Target, an alpha/beta superfamily hydrolase from *Amycolatopsis methanolica* (possibly one domain of it): MRLTLDGTPIDYQERGDGPPLLLLPGGAGHADIFDGLAAHLADHYRVAAMSSRLVSARQNGDQHPRVYAEDALGLIDALFDEPPAVFGFSAGAITTLDLLARHPERVRLAVVHEPPVAWTKRRG
Starting binder, a nanobody: QVQLVESGGGLVQAGGSLRLACIASGRTSDIKAMAWFRQAPGKEREFVAAIILEGGRTYYGESVKGRFTISRDNAKNTVYLQMNRLKPEDTAVYFCAAGSSRRGPINPRRFSDFWGQGTQVTVSS

Predicted starting complex, target first:
């Protein structure tokens, strides 16, 4: 599935019914890394797995975490009528932390897994 | 207490353009988002475009990306849909919708508190 947010195409997969849950991928940006996890969670949750703009917009190199967080926020608002739980892996963990810092009211619960150390040190 | 009135529909040849307008009246201060949906005969309503009034974030469905543009008047009560490079498959009744929440503007079952009556767009080949 694809939705254009402020001129940027964003790919996502959605499955299941229940409380909303958003999955944010690592640096490669592909949501398909979550296919197994989403299949298990879909029995109890409405799961959206988001691909990053690197995949759908064919952009070179990483963007500032704020850019990915704004994409995630736009998708959350488009898909869900309540704040979701958010799970972020690797680069997606950094995106999740930026989303929490800037918009805590838009996320019900956050889980971060393996944030890269270079993203959390001396950069800023 | 919100009324939505669409205008700008009509018959146009393929490749042509139309501009739809939606004028909101009544208690408009509670509106947080406005959207366009369309319904072809025998099909369910399809999301076309949405705009969040605070901040101006826009959403587009895949079928209209790059051809349609949603915008609002600075006076805040009017939303437009500029439709370019129209195709026969764009033929539908176009509905304006408004919600008191910025959440869920792409889902017609969850989003809209208010709907217009619709305006017909017909694209001939």
């Amino acid at each position: 599935m694809r939705l254009t947010l402020d001129g940027t195409p964003i790919d996502y997969q959605e499955r299941g019914d229940g409380p909303p849950l958003l999955l944010l991928p690592g640096g490669a940006g592909h949501a398909d890394i979550f296919d197994g996890l989403a299949a298990h969670l879909a029995d109890h949750y409405r799961v959206a797995a988001m691909s990053s703009r690197l995949v759908s917009a064919r952009q070179n190199g990483d963007q500032h975490p704020r850019v990915y967080a704004e994409d995630a926020l736009g998708l959350i608002d488009a898909l869900f009528d309540e704040p979701p739980a958010v799970f972020g892996f690797s680069a997606g963990a950094i995106t999740t932390l930026d989303l929490l810092a800037r918009h805590p009211e838009r996320v019900r619960l956050a889980v971060v897994h393996e944030p890269p150390v270079a993203w959390t040190k001396r950069r800023g | 207490q919100v009324q939505l009135v669409e205008s700008g529909g009509g018959l146009v040849q393929a490749g042509g353009s139309l501009r739809l307008a939606c004028i909101a009246s009544g208690r408009t201060s509670d509106i947080k988002a406005m959207a366009w949906f369309r319904q072809a005969p025998g099909k369910e309503r399809e999301f076309v475009a949405a705009i969040i009034l605070e901040g101006g974030r826009t959403y587009y469905g895949e079928s209209v990306k790059g051809r349609f543009t949603i915008s609002r008047d600075n006076a805040k009560n009017t939303v437009y849909l500029q439709m370019n490079r129209l195709k026969p498959e764009d033929t539908a009744v176009y509905f304006c919708a408004a919600g008191s929440s910025r959440r869920g503007p792409i889902n017609p079952r969850r989003f809209s508190d208010f709907w217009g009556q619709g305006t017909q767009v017909t694209v001939s080949s």

The target belongs to a large family of enzymes that share a common fold. Residues in both chains are numbered sequentially along the sequences shown, so the nanobody numbers do not follow an antibody scheme. Every structure and every effect on binding described here is a model's computed estimate, plausible perhaps, but not a measurement.

The modelled site on the target combines three surfaces. A strand supplies Arg2, Leu3, Thr4 and Leu5, with Asp6 in the loop just after it. A helix supplies Glu70, Gly74, Asp77 and Ala78, and the loop beyond it carries Asp81. Arg106, on another helix, lies close by. The site is therefore greasy in the middle, with acidic residues around it and a few basic ones.

The starting binder meets this site mainly with CDR2 and CDR3. In CDR2, Arg57 forms salt bridges with the target's Asp6 and Glu70, and Tyr59 packs on Leu3, Leu5, Gly74 and Ala78. In CDR3, Arg102 pairs with Asp77, Arg110 pairs with Asp81, and Pro105 and Ile106 pack on Ala78. Framework residue Tyr60 adds a backbone pairing with Thr4.

**Step 1: P105I**

The first substitution, P105I, replaces a proline in the middle of CDR3. It brings a large predicted gain, and the new design becomes the running best. Pro105 only packs on the target's Ala78. Ile105 keeps that packing and adds backbone hydrogen bonds with Asp77 and Ala78, while neighbouring Gly104 and Ile106 gain backbone bonds with Phe80 and Ala78. A likely reason is that proline's backbone is less able to hydrogen-bond than isoleucine's.

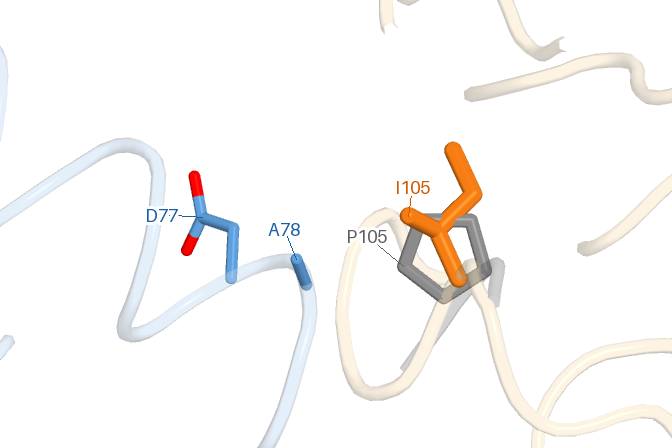
Close-up of P105I beside the target's Asp77 and Ala78, with the old side chain in gray, the new one in orange and the target's residues in blue. Throughout, dashed lines are the polar contacts of just the one model drawn; a bond that most other predictions lack is treated as absent in the text.

**Step 2: Y59D**

Y59D puts an acid in place of an aromatic residue in CDR2. The design is predicted to bind far more weakly, so the running best stays. Tyr59 packs on the target's Leu5, Gly74 and Ala78, and its side chain hydrogen-bonds to the backbone of Gly74. With Asp59, the model no longer settles on a reliable binding arrangement. A small charged side chain is probably a poor match for this largely nonpolar patch.

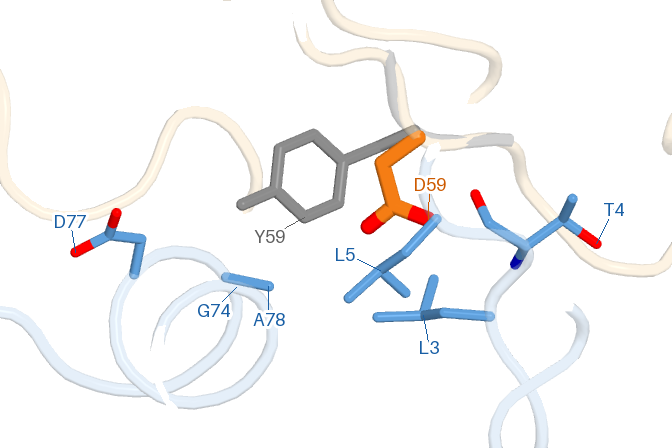
Close-up of Y59D, laid onto the earlier design's pose, near the target's Leu3, Leu5, Gly74 and Ala78.

**Step 3: T58N**

Next door in CDR2, T58N exchanges one small polar residue for a somewhat larger one. Predicted binding is essentially unchanged, and the running best is kept. Thr58 holds the target's Asp6 through its backbone, and Asn58 makes the same backbone hydrogen bonds. Because the contacts here belong to the backbone, the identity of the side chain may matter little.

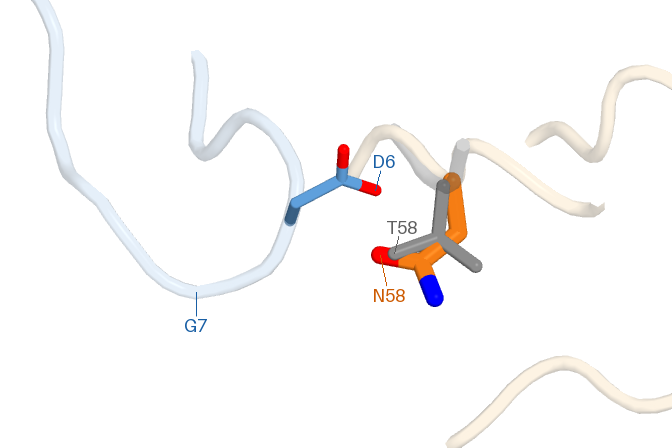
Close-up of T58N with the target's Asp6 and Gly7.

**Step 4: I106N**

I106N swaps a greasy CDR3 side chain for a polar one of similar size. The result is a severe predicted loss, and the substitution is not carried forward. Ile106 packs on the target's Leu3, Ala78 and Leu79 and pairs with Ala78 through its backbone. Once Asn106 takes its place, the modelled complex loses its credibility. The polar amide is presumably ill suited to a pocket lined by leucine and alanine.

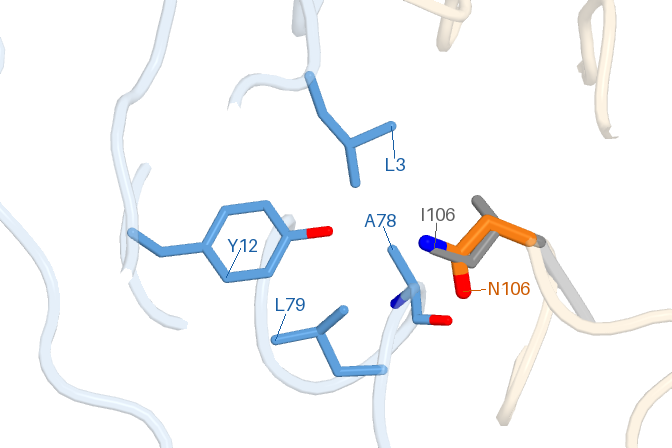
Close-up of I106N with the target's Leu3, Tyr12, Ala78 and Leu79.

**Step 5: R102K**

In R102K, one positively charged CDR3 residue replaces another. The variant is expected to be a much weaker binder, and the running best stands. Arg102 forms a salt bridge with the target's Asp77 while sitting near the like-charged Arg106. Lys102 keeps both features and even packs on Asp77. The listed contacts therefore do not explain the drop.

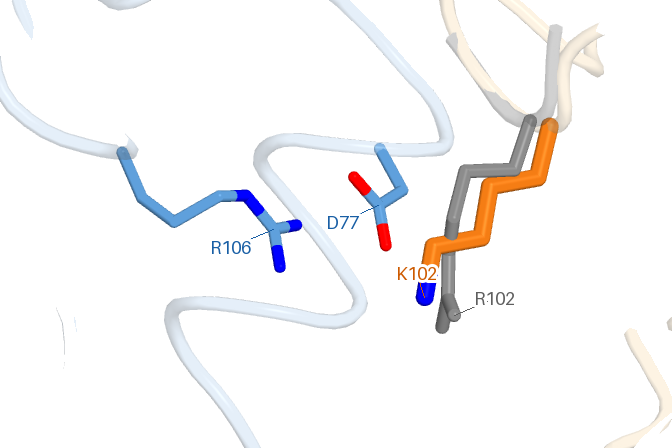
Close-up of R102K with the target's Asp77 and Arg106.

**Step 6: R102N**

R102N removes the charge at the same position. Here the prediction shows no real change, so the running best is retained. Asn102 gives up the salt bridge with the target's Asp77 and makes only marginal contact with it and with Arg106; elsewhere, the binder's Arg57 no longer packs on Gly74. Perhaps the salt bridge adds little overall because Arg102 also sits near a positive charge, Arg106.

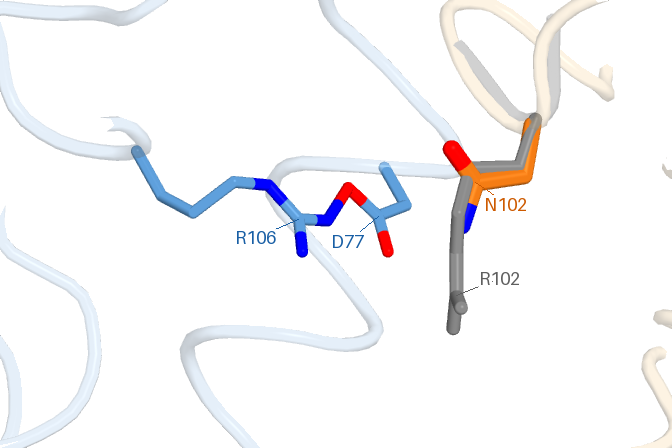
Close-up of R102N with the target's Asp77 and Arg106.

**Step 7: R103N**

One residue along CDR3, R103N also trades a long, charged side chain for a shorter, neutral one. This time there is a plain predicted loss, and Arg103 stays. Arg103 packs on the target's Asp81 and Pro83, with Arg106 nearby. Asn103 still touches Asp81 but not Pro83, and the binder's Arg110 loses its own packing on Asp81. Losing a positive charge beside an acidic residue may be part of the cause.

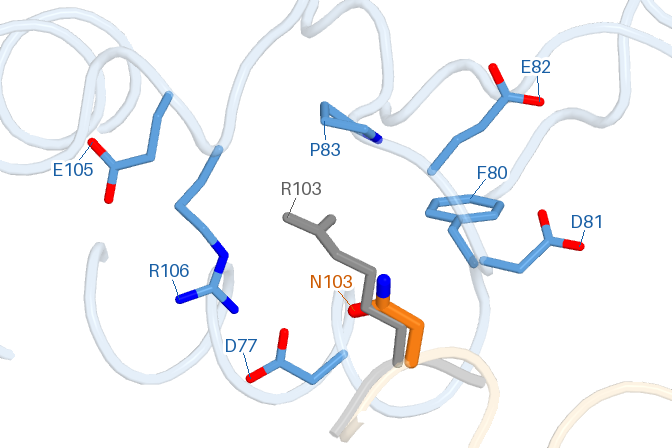
Close-up of R103N with the target's Asp81, Pro83 and Arg106.

**Step 8: R57D**

R57D reverses the charge at a CDR2 position. The design is predicted to bind far more weakly, and the running best is unchanged. Arg57 forms salt bridges with the target's Asp6 and Glu70, packs on Asp6 and Gly74, and hydrogen-bonds to the backbone of Glu70. For Asp57, no dependable placement emerges. The simplest reading is repulsion: an acid now faces two acids.

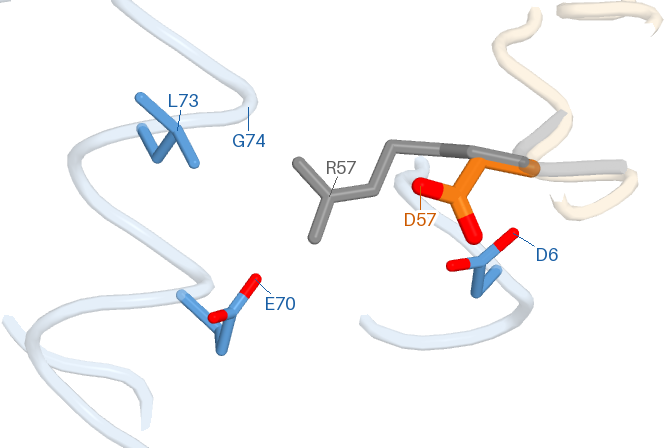
Close-up of R57D, laid onto the earlier design's pose, with the target's Asp6, Glu70, Leu73 and Gly74.

**Step 9: G104A**

G104A adds a single methyl group in CDR3, beside Ile105. A clear predicted gain follows, and the running best now carries Ala104 along with Ile105. Gly104 pairs with the target's Asp77 and Phe80 through its backbone. Ala104 keeps both pairings and also packs on Asp81, while Ile105 begins to pack on Asp77. Arg103 loses its touch on Pro83 but also moves away from Arg106. The extra methyl probably fills a little space without disturbing the backbone.

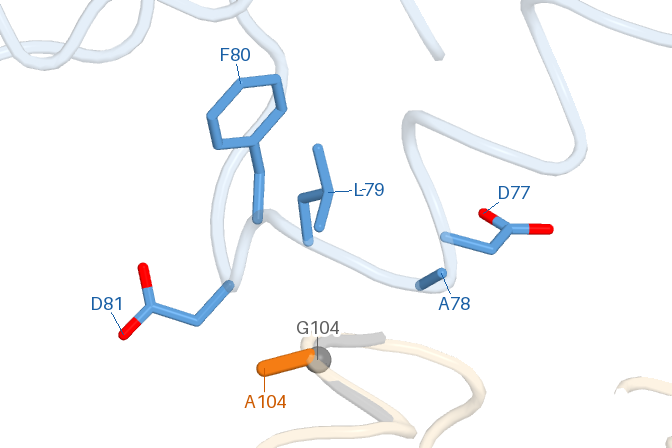
Close-up of G104A with the target's Asp77, Phe80 and Asp81.

**Step 10: R102P**

R102P returns to position 102, now in the Ala104 background. It is predicted to bind more weakly, so Arg102 remains. Pro102 loses the salt bridge and only grazes the target's Asp77, while the binder's Arg103 again comes close to the like-charged Arg106. Since Asn102 also lost the salt bridge at no predicted cost, though in an earlier background, proline's stiff backbone may be what hurts.

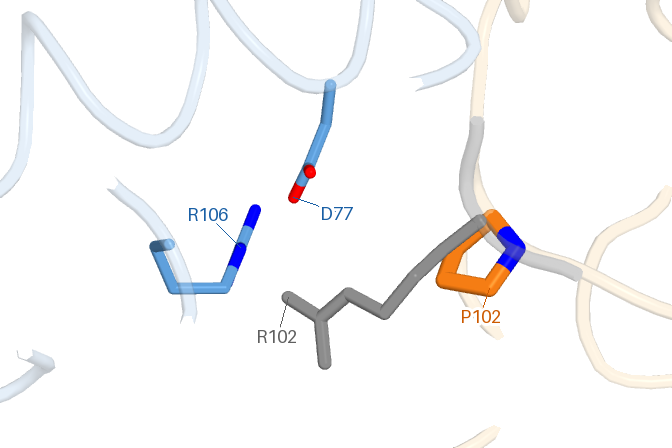
Close-up of R102P with the target's Asp77 and Arg106.

**Step 11: R110M**

Toward the end of CDR3, R110M replaces a charged side chain with a long, uncharged one. A predicted loss results, and the running best is kept. Arg110 forms a salt bridge with the target's Asp81, although the target's Arg46 is also near. Met110 packs on Asp81 but cannot pair with its charge, which plausibly accounts for the weaker prediction.

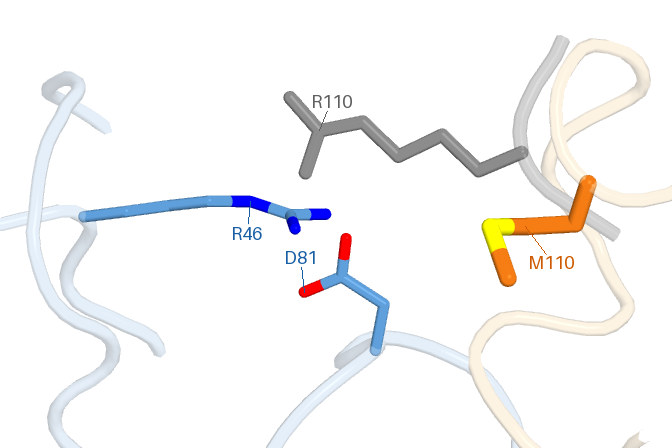
Close-up of R110M with the target's Arg46 and Asp81.

**Step 12: R110K**

R110K keeps the positive charge at this position. Even so, the predicted loss is large, and Arg110 stays in place. Lysine could in principle still pair with the target's Asp81, yet the model finds no trustworthy arrangement for this variant. Charge alone is evidently not enough here, and the contacts do not show why.

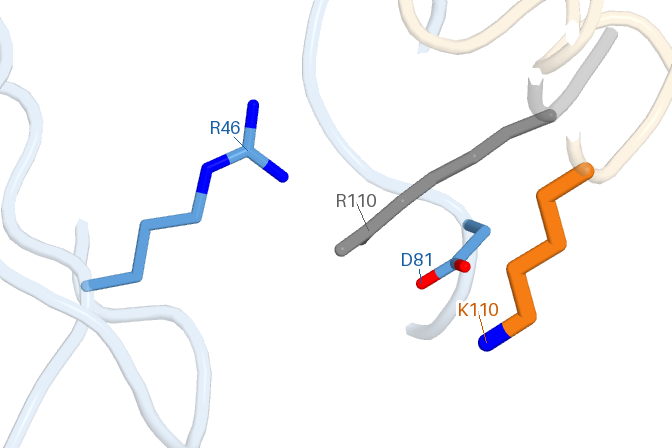
Close-up of R110K, laid onto the earlier design's pose, with the target's Arg46 and Asp81.

**Step 13: Y59I**

Y59I revisits the CDR2 position of step 2, this time with a greasy, non-aromatic side chain. The variant is expected to be a stronger binder and becomes the running best. Tyr59 touches the target's Leu5, Gly74 and Ala78 and hydrogen-bonds to the backbone of Gly74. Ile59 gives up that bond and packs on Leu3 and Leu5 instead. Elsewhere, the binder's Ile52 and Arg102 now pack on Asp77, while Phe47 leaves Leu3. A purely nonpolar side chain may suit the two leucines better.

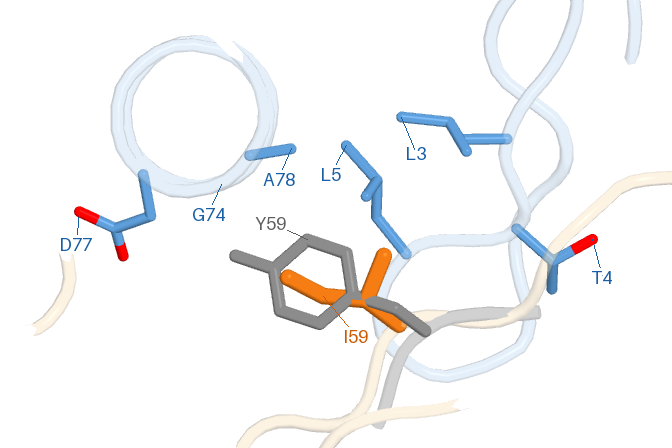
Close-up of Y59I with the target's Leu3, Leu5, Gly74 and Ala78.

**Step 14: I59L**

I59L changes only the shape of that side chain. It brings a predicted loss, and Ile59 is kept. Ile59 packs on the target's Leu3 and Leu5; Leu59 keeps Leu5, exchanges Leu3 for Ala78, and lets the binder's Phe47 return to Leu3. Both residues are equally greasy and equal in size, so the difference probably lies in where the side chain branches.

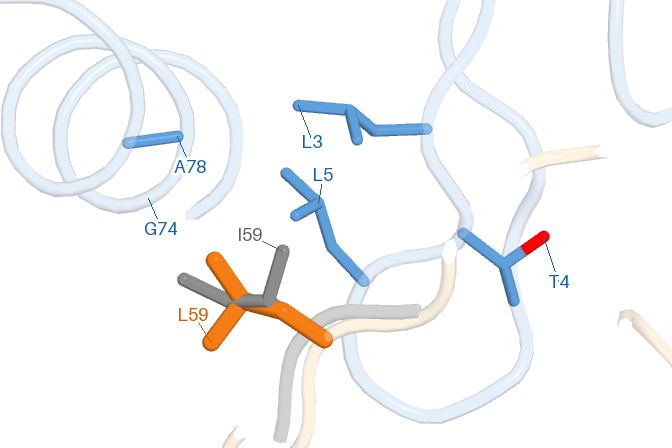
Close-up of I59L with the target's Leu3, Leu5, Gly74 and Ala78.

**Step 15: I59N**

With I59N, the same position receives a polar amide. Predicted binding falls sharply, and the running best does not change. The packing of Ile59 on the target's Leu3 and Leu5 has no reliable replacement, because the model cannot place the Asn59 variant with confidence. As with Asp59, a polar group is likely out of place against leucines.

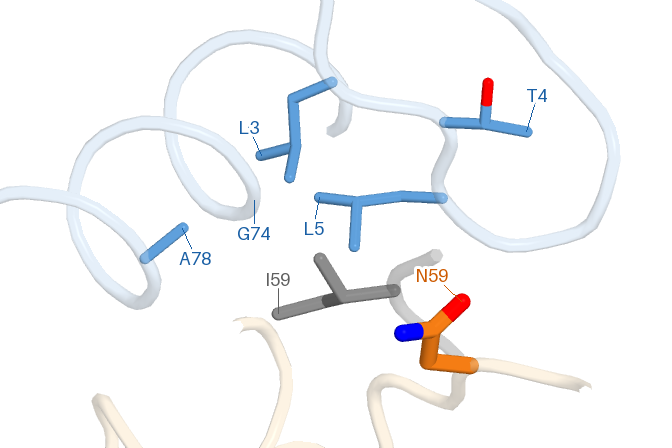
Close-up of I59N with the target's Leu3, Leu5, Gly74 and Ala78.

**Step 16: R103E**

R103E turns a positive CDR3 residue negative. A large predicted loss follows, and Arg103 is retained. Arg103 packs on the target's Asp81, whereas Glu103 scarcely meets it. The whole binder also shifts in the model, and Glu62 no longer packs on Arg2. Repulsion between Glu103 and Asp81 is a reasonable explanation.

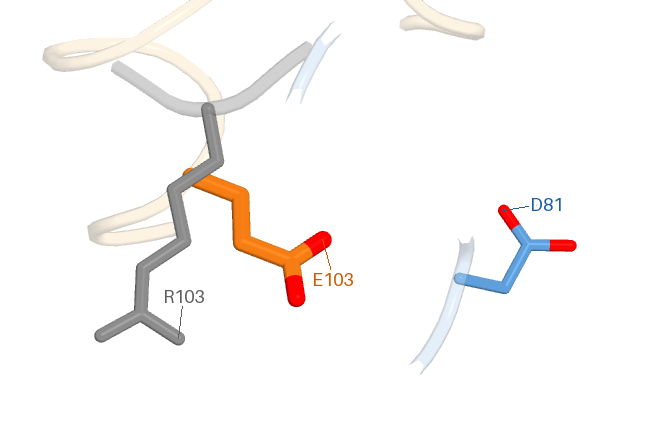
Close-up of R103E beside the target's Asp81, with the old binder laid onto the new pose.

**The final design**

The overall best is the design from step 13, which carries Y59I/G104A/P105I and is predicted to bind far more tightly than the starting binder.

Final binder: QVQLVESGGGLVQAGGSLRLACIASGRTSDIKAMAWFRQAPGKEREFVAAIILEGGRTIYGESVKGRFTISRDNAKNTVYLQMNRLKPEDTAVYFCAAGSSRRAIINPRRFSDFWGQGTQVTVSS

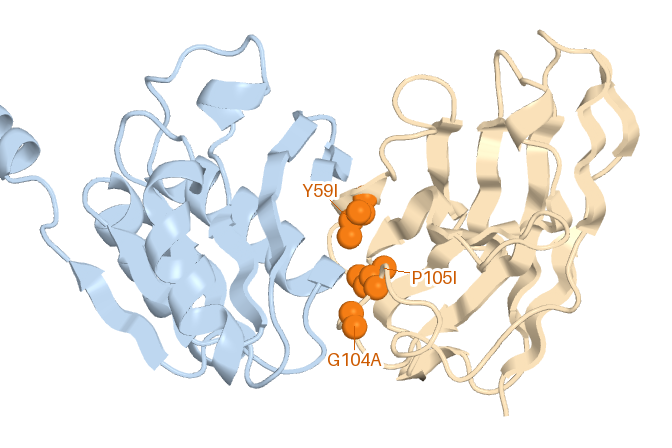
The whole final complex, with the target in pale blue, the binder in pale orange and the side chains that differ from the start as orange spheres.

**What this target wants from a binder**

The predictions favor a greasy centre. Position 59 does best with isoleucine against the target's Leu3 and Leu5; tyrosine and leucine are serviceable but weaker, and aspartate and asparagine are to be avoided. Position 106 should stay nonpolar against Leu3, Ala78 and Leu79, judging by the one polar replacement tried.

Around that centre, arginine suits the acidic residues. Arg57 faces Asp6 and Glu70, where a negative charge is predicted to be ruinous. Arg103 lies against Asp81, and both a neutral and an acidic replacement do worse, the acidic one more so. Arg110 also pairs with Asp81, and neither methionine nor lysine stands in for it. Position 102 is less clear: asparagine matches arginine, while proline and, for no visible reason, lysine do worse.

Finally, the CDR3 backbone from 104 to 106 runs along Asp77, Ala78 and Phe80. The predictions favor residues that leave its hydrogen bonds free to form: alanine at 104 and isoleucine, not proline, at 105. At position 58 the backbone also does the holding, and threonine and asparagine serve about equally well.